Researcher: The target is the AB hydrolase-1 domain of haloalkane dehalogenase from Bradyrhizobium diazoefficiens: PVVLFLHGNPTSSHIWRNILPLVSPVAHCIAPDLIGFGQSGKPDIAYRFFDHVRYLDAFIEQRGVTSAYLVAQDWGTALAFHLAARRPDFVRGLAFMEFIRPMPTWQDFHH

The starting antibody Fv is: VH: QVQLVQSGAEVKKPGASVKVSCKGSGYTFSYLAIHWVRQAPGQRLEWIGEINPDFGIIKYNQKFKGRVTLTVDISASTAYMELSSLRSEDTAVYYCARPLNYSEPGKSMSIWGQGTLVTVSS VL: DVVMTQSPLSLPVTPGEPASISCRSSQSVFEFLGETFLNWYLQKPGQSPQLLIYGASNRASGVPDRFSGSGSGTDFTLKISRVEAEDVGVYYCMQRNLLSITFGQGTKVEIK

The predicted pose of the binder on its target:
């Protein structure tokens, strides 16, 4: 299966570093780096969100991914729900992590 | 067309090291894991390990941990397997292999290199 | 470690006859997100292995309909409904879990 990891603000794909080795043997893992996602600046938040939507769409297309399970954290959850609403046949499942900190172990992933 | 082309046959003495290369073409090299598998004469296939260039994640068969090193050179689209402290039992054909794409389920190895014969003899 | 045991290890067949190969694992074969990590490979003489079956029962692209896979848990079977001369070679089952990949001993299919 394909598992797509979506981080939030102010984090990066680095938050998944302890989970990826546990999942990568049994899934094709993808963790795009969405630097600057969800930063402060009230009028800019909508534009930055849709910039990330466009980036994510291009990233998925470039990799040839046709469906995935999503794991999301913080603002990445908004991206995940937005993708699920637009492409119901793409998203096979959704999981989310605690907003305050990453959970870097397999046990943490299952919570 | 997706291809994996391996380096040529090697003859080594016990105690030496060998480094086998695996050059990929026809795809973006950095995304999917490269597996290494060997087959001694008349024996079953034996998994050595895998390296995922995208995250730098490496898994080794415990049998080879400490003697094998997997690396990649993304700019050259080349993966390497180095096996040290060679013994006569390490005489085998060494293969690299990978999945075709992200849609290939089960982490299947559908793309295989042609194999590299490594002979270890006194 | 998960041990994969194939039987028979040698399988002489008459062309046009069916063939059946068994693969038994020492532990239930790993499943993740609805995928079973049990594959079958064919290694023809002098060639690299080629994927035949993935996920226990799904034929890889370009694999003829005469090949079918079945099974679950610890017991798996590859069937060839009518063996052809091009089907000779060694057949391997393979499992993947979180730790490692292991292959069966191989079943040599040959024309008698």
């Amino acid at each position: 299966p394909v598992v797509l990891f979506l981080h939030g603000n102010p984090t990066s794909s680095h938050i998944w570093r302890n989970i990826l080795p546990l999942v990568s043997p049994v899934a094709h893992c993808i963790a795009p780096d969405l630097i600057g996602f969800g930063q402060s600046g009230k009028p800019d938040i909508a534009y930055r969100f849709f910039d990330h939507v466009r980036y994510l769409d291009a990233f998925i297309e470039q990799r040839g991914v046709t469906s995935a399970y999503l794991v999301a954290q913080d603002w990445g959850t908004a991206l995940a729900f937005h993708l699920a609403a637009r492409r119901p046949d793409f998203v096979r499942g959704l999981a989310f992590m605690e907003f305050i900190r990453p959970m870097p172990t397999w046990q943490d992933f299952h919570h | 067309q997706v291809q994996l082309v391996q380096s040529g046959a090697e003859v080594k003495k016990p105690g030496a090291s060998v480094k086998v290369s695996c050059k990929g073409s026809g795809y973006t090299f950095s995304y999917l894991a490269i597996h290494w598998v060997r087959q001694a004469p008349g024996q079953r296939l034996e998994w050595i390990g895998e390296i995922n260039p995208d995250f730098g994640i490496i898994k080794y068969n415990q049998k080879f941990k400490g003697r094998v090193t997997l690396t990649v050179d993304i700019s050259a689209s080349t993966a390497y397997m180095e096996l040290s402290s060679l013994r006569s039992e390490d005489t085998a054909v060494y293969y690299c292999a990978r999945p075709l794409n992200y849609s290939e389920p089960g982490k299947s190895m559908s793309i295989w290199g042609q194999g590299t014969l490594v002979t270890v003899s006194s | 470690d998960v041990v994969m045991t194939q039987s028979p290890l040698s399988l002489p067949v008459t062309p046009g006859e069916p063939a059946s190969i068994s693969c038994r694992s020492s532990q239930s074969v790993f499943e993740f997100l609805g995928e079973t990590f049990l594959n079958w490979y064919l290694q023809k003489p002098g060639q690299s292995p080629q994927l035949l079956i993935y996920g226990a029962s799904n034929r890889a692209s370009g694999v003829p309909d005469r090949f079918s896979g079945s099974g679950s848990g610890t017991d798996f079977t590859l069937k060839i409904s009518r063996v052809e001369a091009e089907d000779v070679g060694v057949y391997y089952c393979m499992q993947r879990n979180l730790l490692s990949i292991t292959f069966g001993q191989g079943t040599k299919v040959e024309i008698k």

How does it sit?

Modeller: Every structure and outcome here is computed, not measured. Numbering is sequential along each chain; HC and LC mark the antibody's heavy and light chains, and unprefixed residues are the target's.

HC Y102 lies across V2, H28, I30 and V65 and hydrogen-bonds to R63, which forms a salt bridge with HC D54. HC F55 and HC I57 cover L20, while the light chain gathers around P1, P25 and V26.

Researcher: The first trial combines HC D54Q, at that salt bridge, with LC L33V, where leucine touches P1 and Y69.

Modeller: It ranks lower than the start, which remains the parent. The salt bridge goes, as do the hydrogen bonds from HC Y102 to R63 and from LC L33 to Y69. Losing the charge probably hurts, though either mutation could contribute.

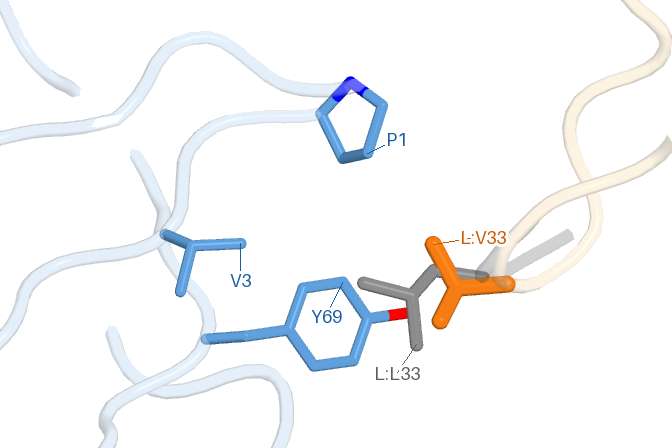
LC L33V beside P1, V3 and Y69, with the old side chain gray, the new orange and target residues blue. In every panel, a dashed line is a polar contact in that particular model; only those that persist from model to model count as bonds in the text.

Researcher: What about HC K107D, LC R96M and LC N97V? The lysine and arginine hydrogen-bond to the backbones of S24 and P25, respectively; the asparagine grazes P25 and V26.

Modeller: That ranks far lower, with no reliable placement. Neither aspartate nor methionine can donate those side-chain bonds, which may be part of the reason.

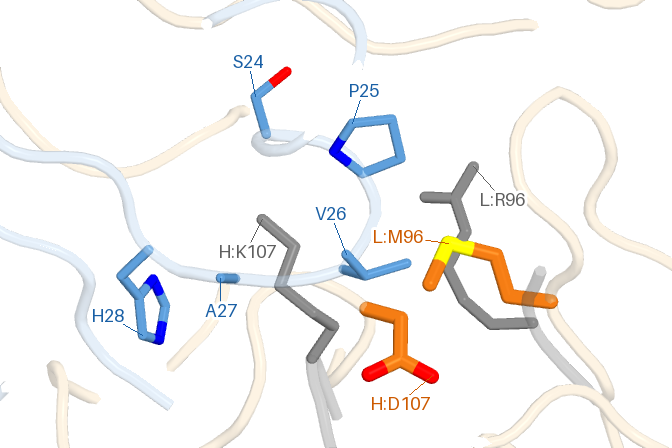
HC K107D and LC R96M with the stretch from S24 to H28.

Researcher: And HC D54E, HC F55Y and HC G106P? The aspartate pairs with R63, the phenylalanine meets L20 and C29 through A31, and the glycine has no stable contact.

Modeller: This ranks higher and becomes the parent. Glutamate keeps the salt bridge, tyrosine adds a hydrogen bond to the A31 backbone, and proline rests against V26, A27 and H28, perhaps also stiffening its loop. The credit cannot be divided.

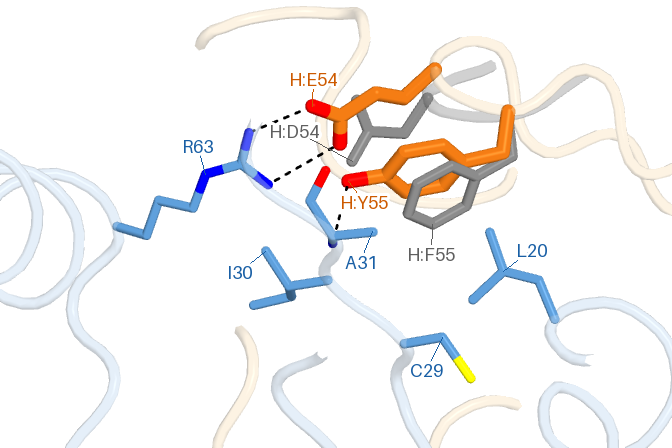
HC F55Y and HC D54E near L20, I30, A31 and R63.

Researcher: HC Y31 touches R63, HC N101 brushes H28, and HC K107 meets P25. How do HC Y31D, HC N101H and HC K107L fare?

Modeller: They rank lower. The modelled complex is too uncertain for contacts to explain why.

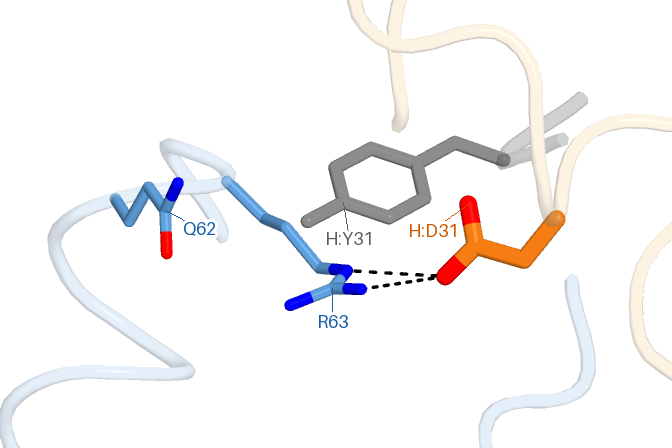
HC Y31D beside Q62 and R63.

Researcher: Take HC Y31W at R63, HC I57R at L20 and P21, and HC Y102F in the patch between V2 and R63.

Modeller: The set ranks lower. Tryptophan contacts Q62 and R63, and arginine adds a bond to S24, but phenylalanine loses V2 and the R63 hydrogen bond. The missing hydroxyl is a plausible cost.

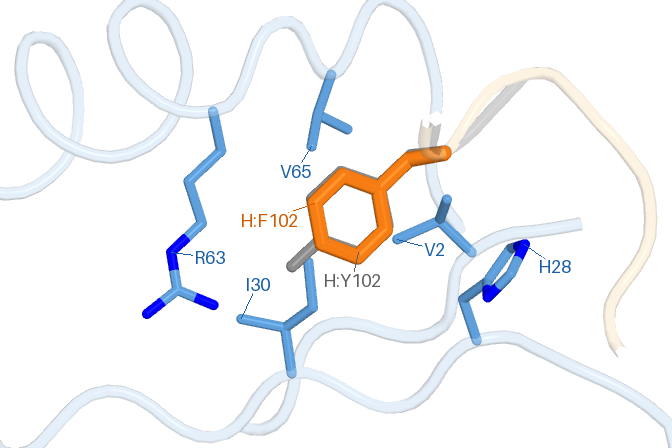
HC Y102F among V2, H28, I30, R63 and V65.

Researcher: Suppose two of those sites take HC I57T and HC Y102E, alongside HC S103T, where serine skims T66?

Modeller: That also ranks below the parent. HC T57 bonds to S24 but leaves L20. HC E102 forms a salt bridge with R63 but gives up the ring's packing, suggesting that charge cannot replace nonpolar coverage here.

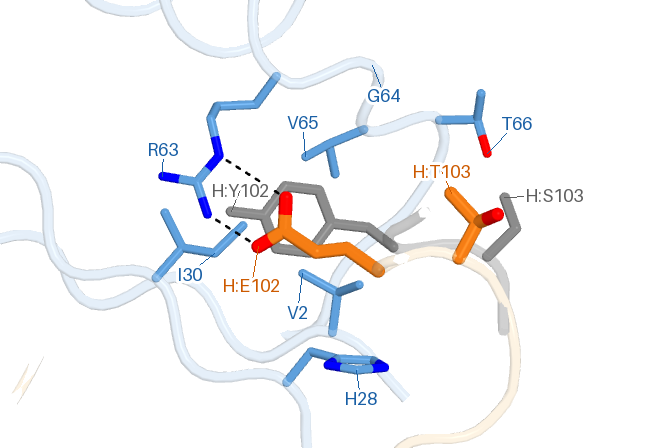
HC Y102E and HC S103T near H28, I30, R63, G64 and T66.

Researcher: What of HC Y102H in that same patch, with HC K59M, where lysine bonds to the P21 backbone?

Modeller: The pair ranks lower. Histidine retains only H28 and I30, and methionine trades the backbone bond for contact with P25. Either loss could matter.

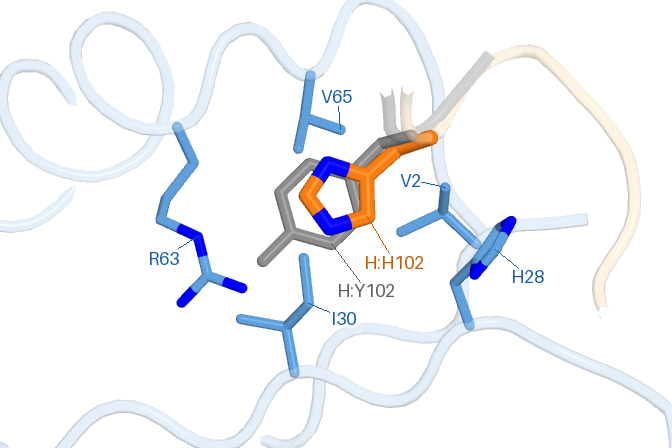
HC Y102H with V2, H28, I30, R63 and V65.

Researcher: HC Y55M, HC K59V and LC R96L replace residues bonded to the backbones of A31, P21 and P25, respectively. What happens?

Modeller: The design ranks lower. Those bonds vanish, although methionine touches L20 and C29. Exposed backbone probably prefers polar partners to these nonpolar ones.

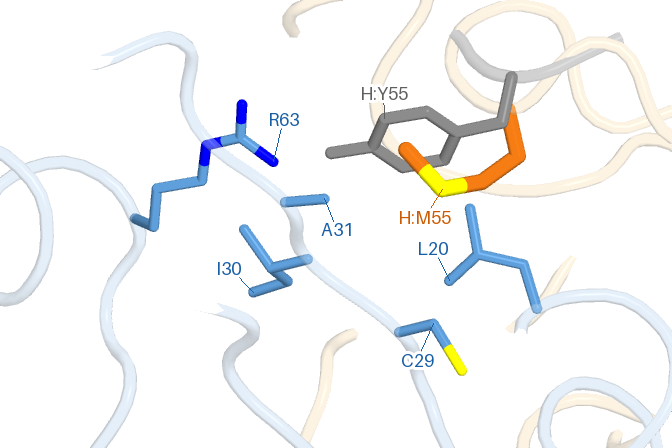
HC Y55M near L20, C29, I30 and A31.

Researcher: Next come HC L32S, HC P106S and LC F32L. The leucine grazes H28, the proline spans V26 to H28, and the phenylalanine meets V26.

Modeller: This trial ranks far lower, and the antibody has no dependable position. Reduced packing and a looser loop are possible causes.

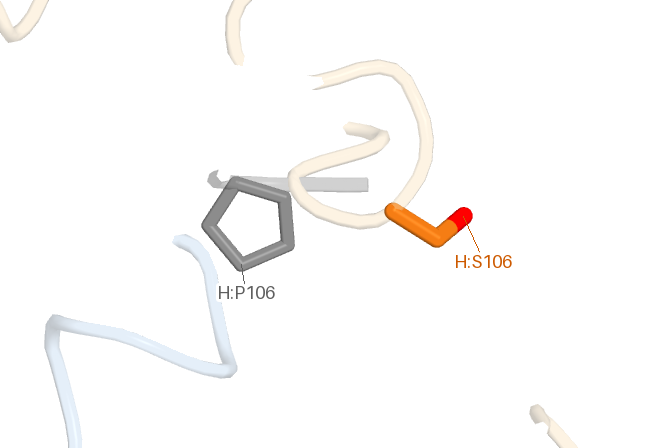
HC P106S, with the old binder overlaid on the new pose and no target residue near enough to draw.

Researcher: And LC E35D alone, where glutamate only just reaches P1?

Modeller: It ranks lower. Aspartate touches P1 just as lightly, and the small shifts elsewhere offer no clear explanation.

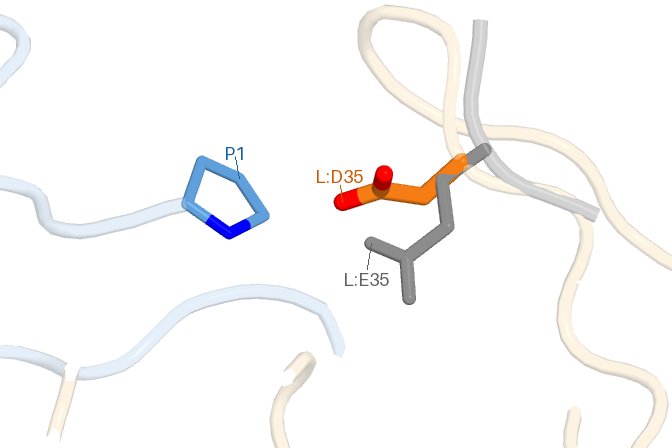
LC E35D beside P1.

Researcher: What if LC E35D joins HC S103D, at the edge of T66, and LC F30L, whose ring touches V26?

Modeller: Together they rank slightly higher, and all carry forward. HC D103 hydrogen-bonds to T66, LC L30 leaves V26, and LC D35 still grazes P1. The new bond may supply the small gain.

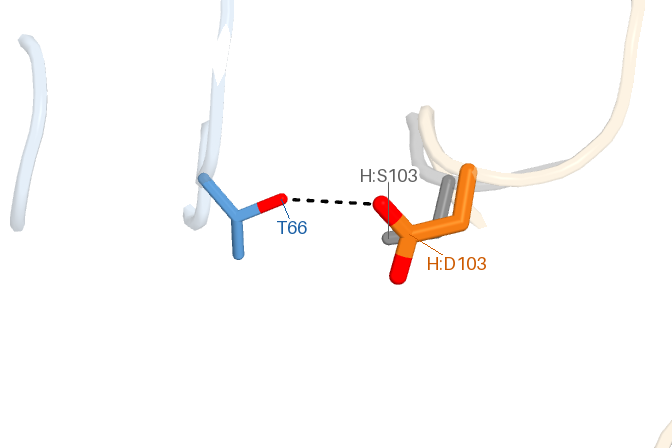
HC S103D beside T66.

Researcher: LC N97 now has no lasting target contact. What does LC N97T do?

Modeller: It ranks about level, so the parent stays. Threonine makes no lasting contact either, which probably explains the indifference.

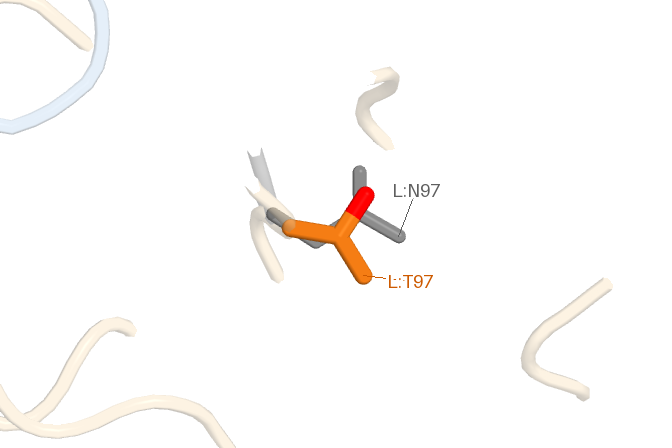
LC N97T, with no target residue within drawing distance.

Researcher: How about HC I57E, where isoleucine covers L20 and P21?

Modeller: That single mutation ranks far lower. Glutamate keeps P21 and bonds to S24 but loses L20, while neighbouring HC Y55 loses I30 and A31. A carboxylate seems poorly suited to this nonpolar patch.

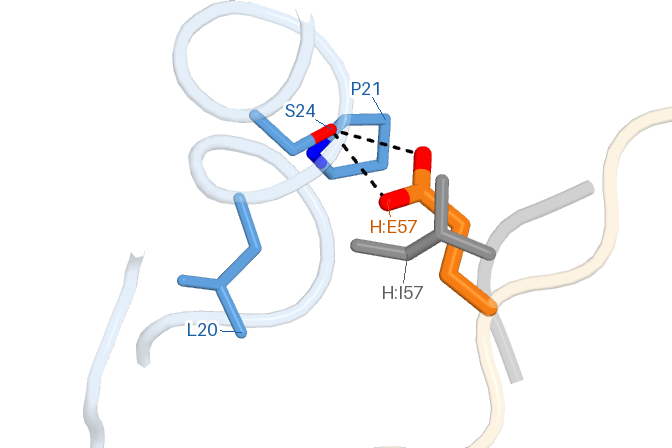
HC I57E with L20, P21 and S24.

Researcher: Consider HC L32F and LC D35E, at residues in marginal contact with H28 and P1, respectively.

Modeller: Ranking slightly higher, this becomes the parent. Phenylalanine finds no consistent contact and glutamate merely brushes P1, so the contacts leave the gain unexplained.

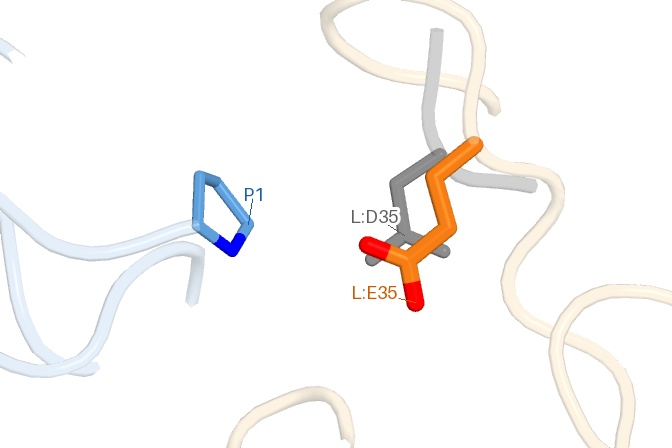
LC D35E next to P1.

Researcher: Then HC K107G, removing the side chain against P25, with LC E35D beside P1?

Modeller: This ranks higher, and both are kept. Glycine makes no stable contact, but HC P106 and LC R96 settle against P25, and LC D35 and LC L33 against P1. Hydrogen bonds to T66 and P25 are lost. Since LC E35D alone ranks lower in an earlier parent, glycine may be helping by making room.

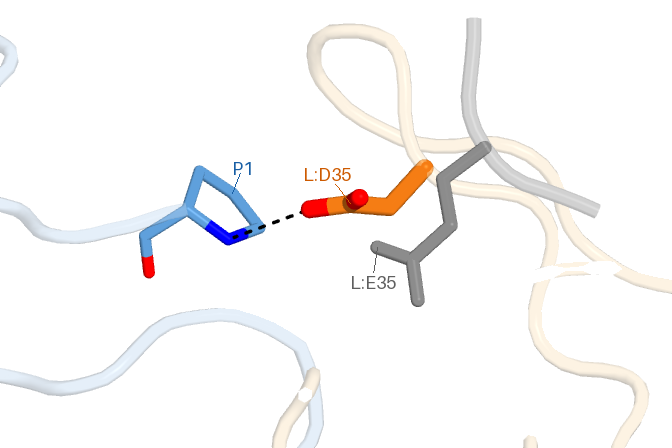
LC E35D shown with P1.

Researcher: What about HC E104T, HC P106T and LC D35L? The glutamate has a backbone hydrogen bond with H28, the proline covers P25 through H28, and the aspartate meets P1.

Modeller: They rank far lower, without a trustworthy docking arrangement. Both trials replacing this proline go the same way, hinting that its rigid ring matters, though neither isolates it.

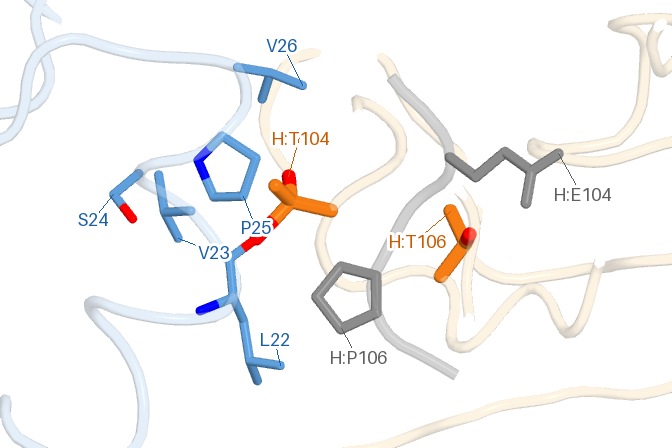
HC E104T and HC P106T near L22 through V26, with the old binder overlaid on the new pose.

Researcher: And HC Y31W, HC Y102T and LC R96W? The first tyrosine bonds to Q62, the second fills the patch by R63, and the arginine leans on P25.

Modeller: The combination ranks lower. LC W96 gains a bond to the P25 backbone, but HC W31 loses the Q62 bond, and threonine reaches only V2 and H28. It is probably too small for that patch.

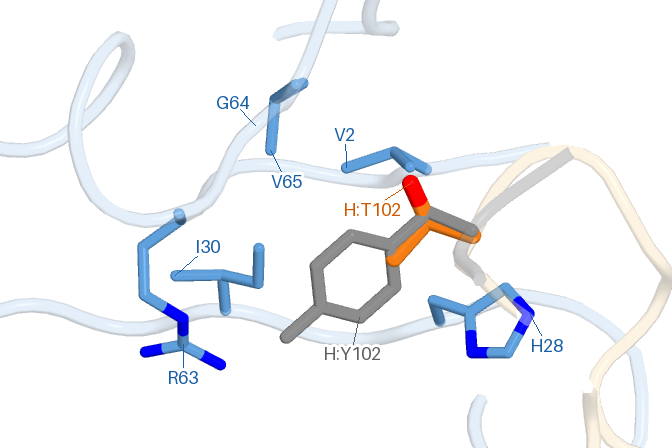
HC Y102T among V2, H28, I30, R63 and V65.

Researcher: LC L98 sits against V26. How does LC L98W compare?

Modeller: It ranks slightly higher and is kept. Tryptophan holds V26, LC L30 now joins it, and bonds return from HC D103 to T66 and from LC L33 to Y69. The larger side chain may subtly reseat the interface.

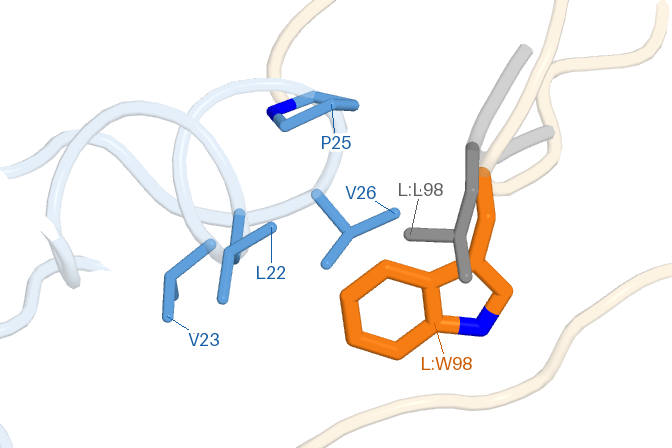
LC L98W with L22, V23, P25 and V26.

Researcher: Which design is best overall?

Modeller: That one, with this sequence: VH: QVQLVQSGAEVKKPGASVKVSCKGSGYTFSYFAIHWVRQAPGQRLEWIGEINPEYGIIKYNQKFKGRVTLTVDISASTAYMELSSLRSEDTAVYYCARPLNYDEPPGSMSIWGQGTLVTVSS VL: DVVMTQSPLSLPVTPGEPASISCRSSQSVLEFLGDTFLNWYLQKPGQSPQLLIYGASNRASGVPDRFSGSGSGTDFTLKISRVEAEDVGVYYCMQRNWLSITFGQGTKVEIK

It carries HC L32F, HC D54E, HC F55Y, HC S103D, HC G106P, HC K107G, LC F30L, LC E35D and LC L98W. It ranks far higher than the start, with moderate confidence in its predicted interface.

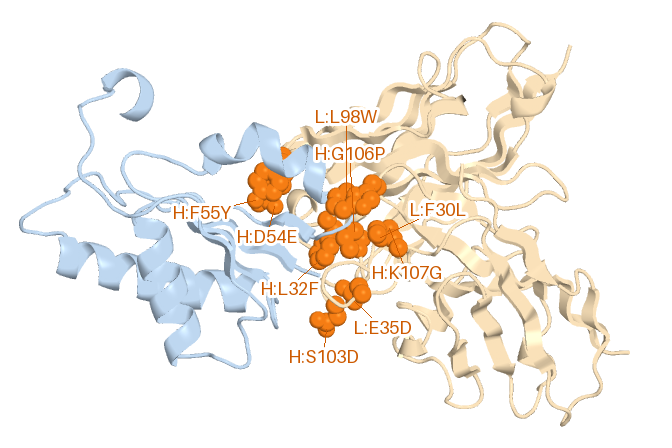
The whole final complex, with the target pale blue, the binder pale orange and side chains that differ from the start as orange spheres.

Researcher: So what does this target want from a binder?

Modeller: The predictions favor nonpolar coverage edged with polar partners. Around I30 and R63, that means HC Y102, with both ring and hydroxyl, and an acid such as HC E54. Around L20 and P21, they favor nonpolar HC I57, flanked by HC Y55 and HC K59 donating hydrogen bonds to target backbone. The stretch from P25 to H28 appears to suit rigid HC P106 beside tiny HC G107, with light-chain aromatics such as LC W98 over V26.

They disfavor glutamate in place of HC I57 most clearly. On the less direct evidence of combined mutations, they also argue against replacing HC Y102 or HC P106, neutralizing the acid facing R63, or removing several bonds to target backbone at once.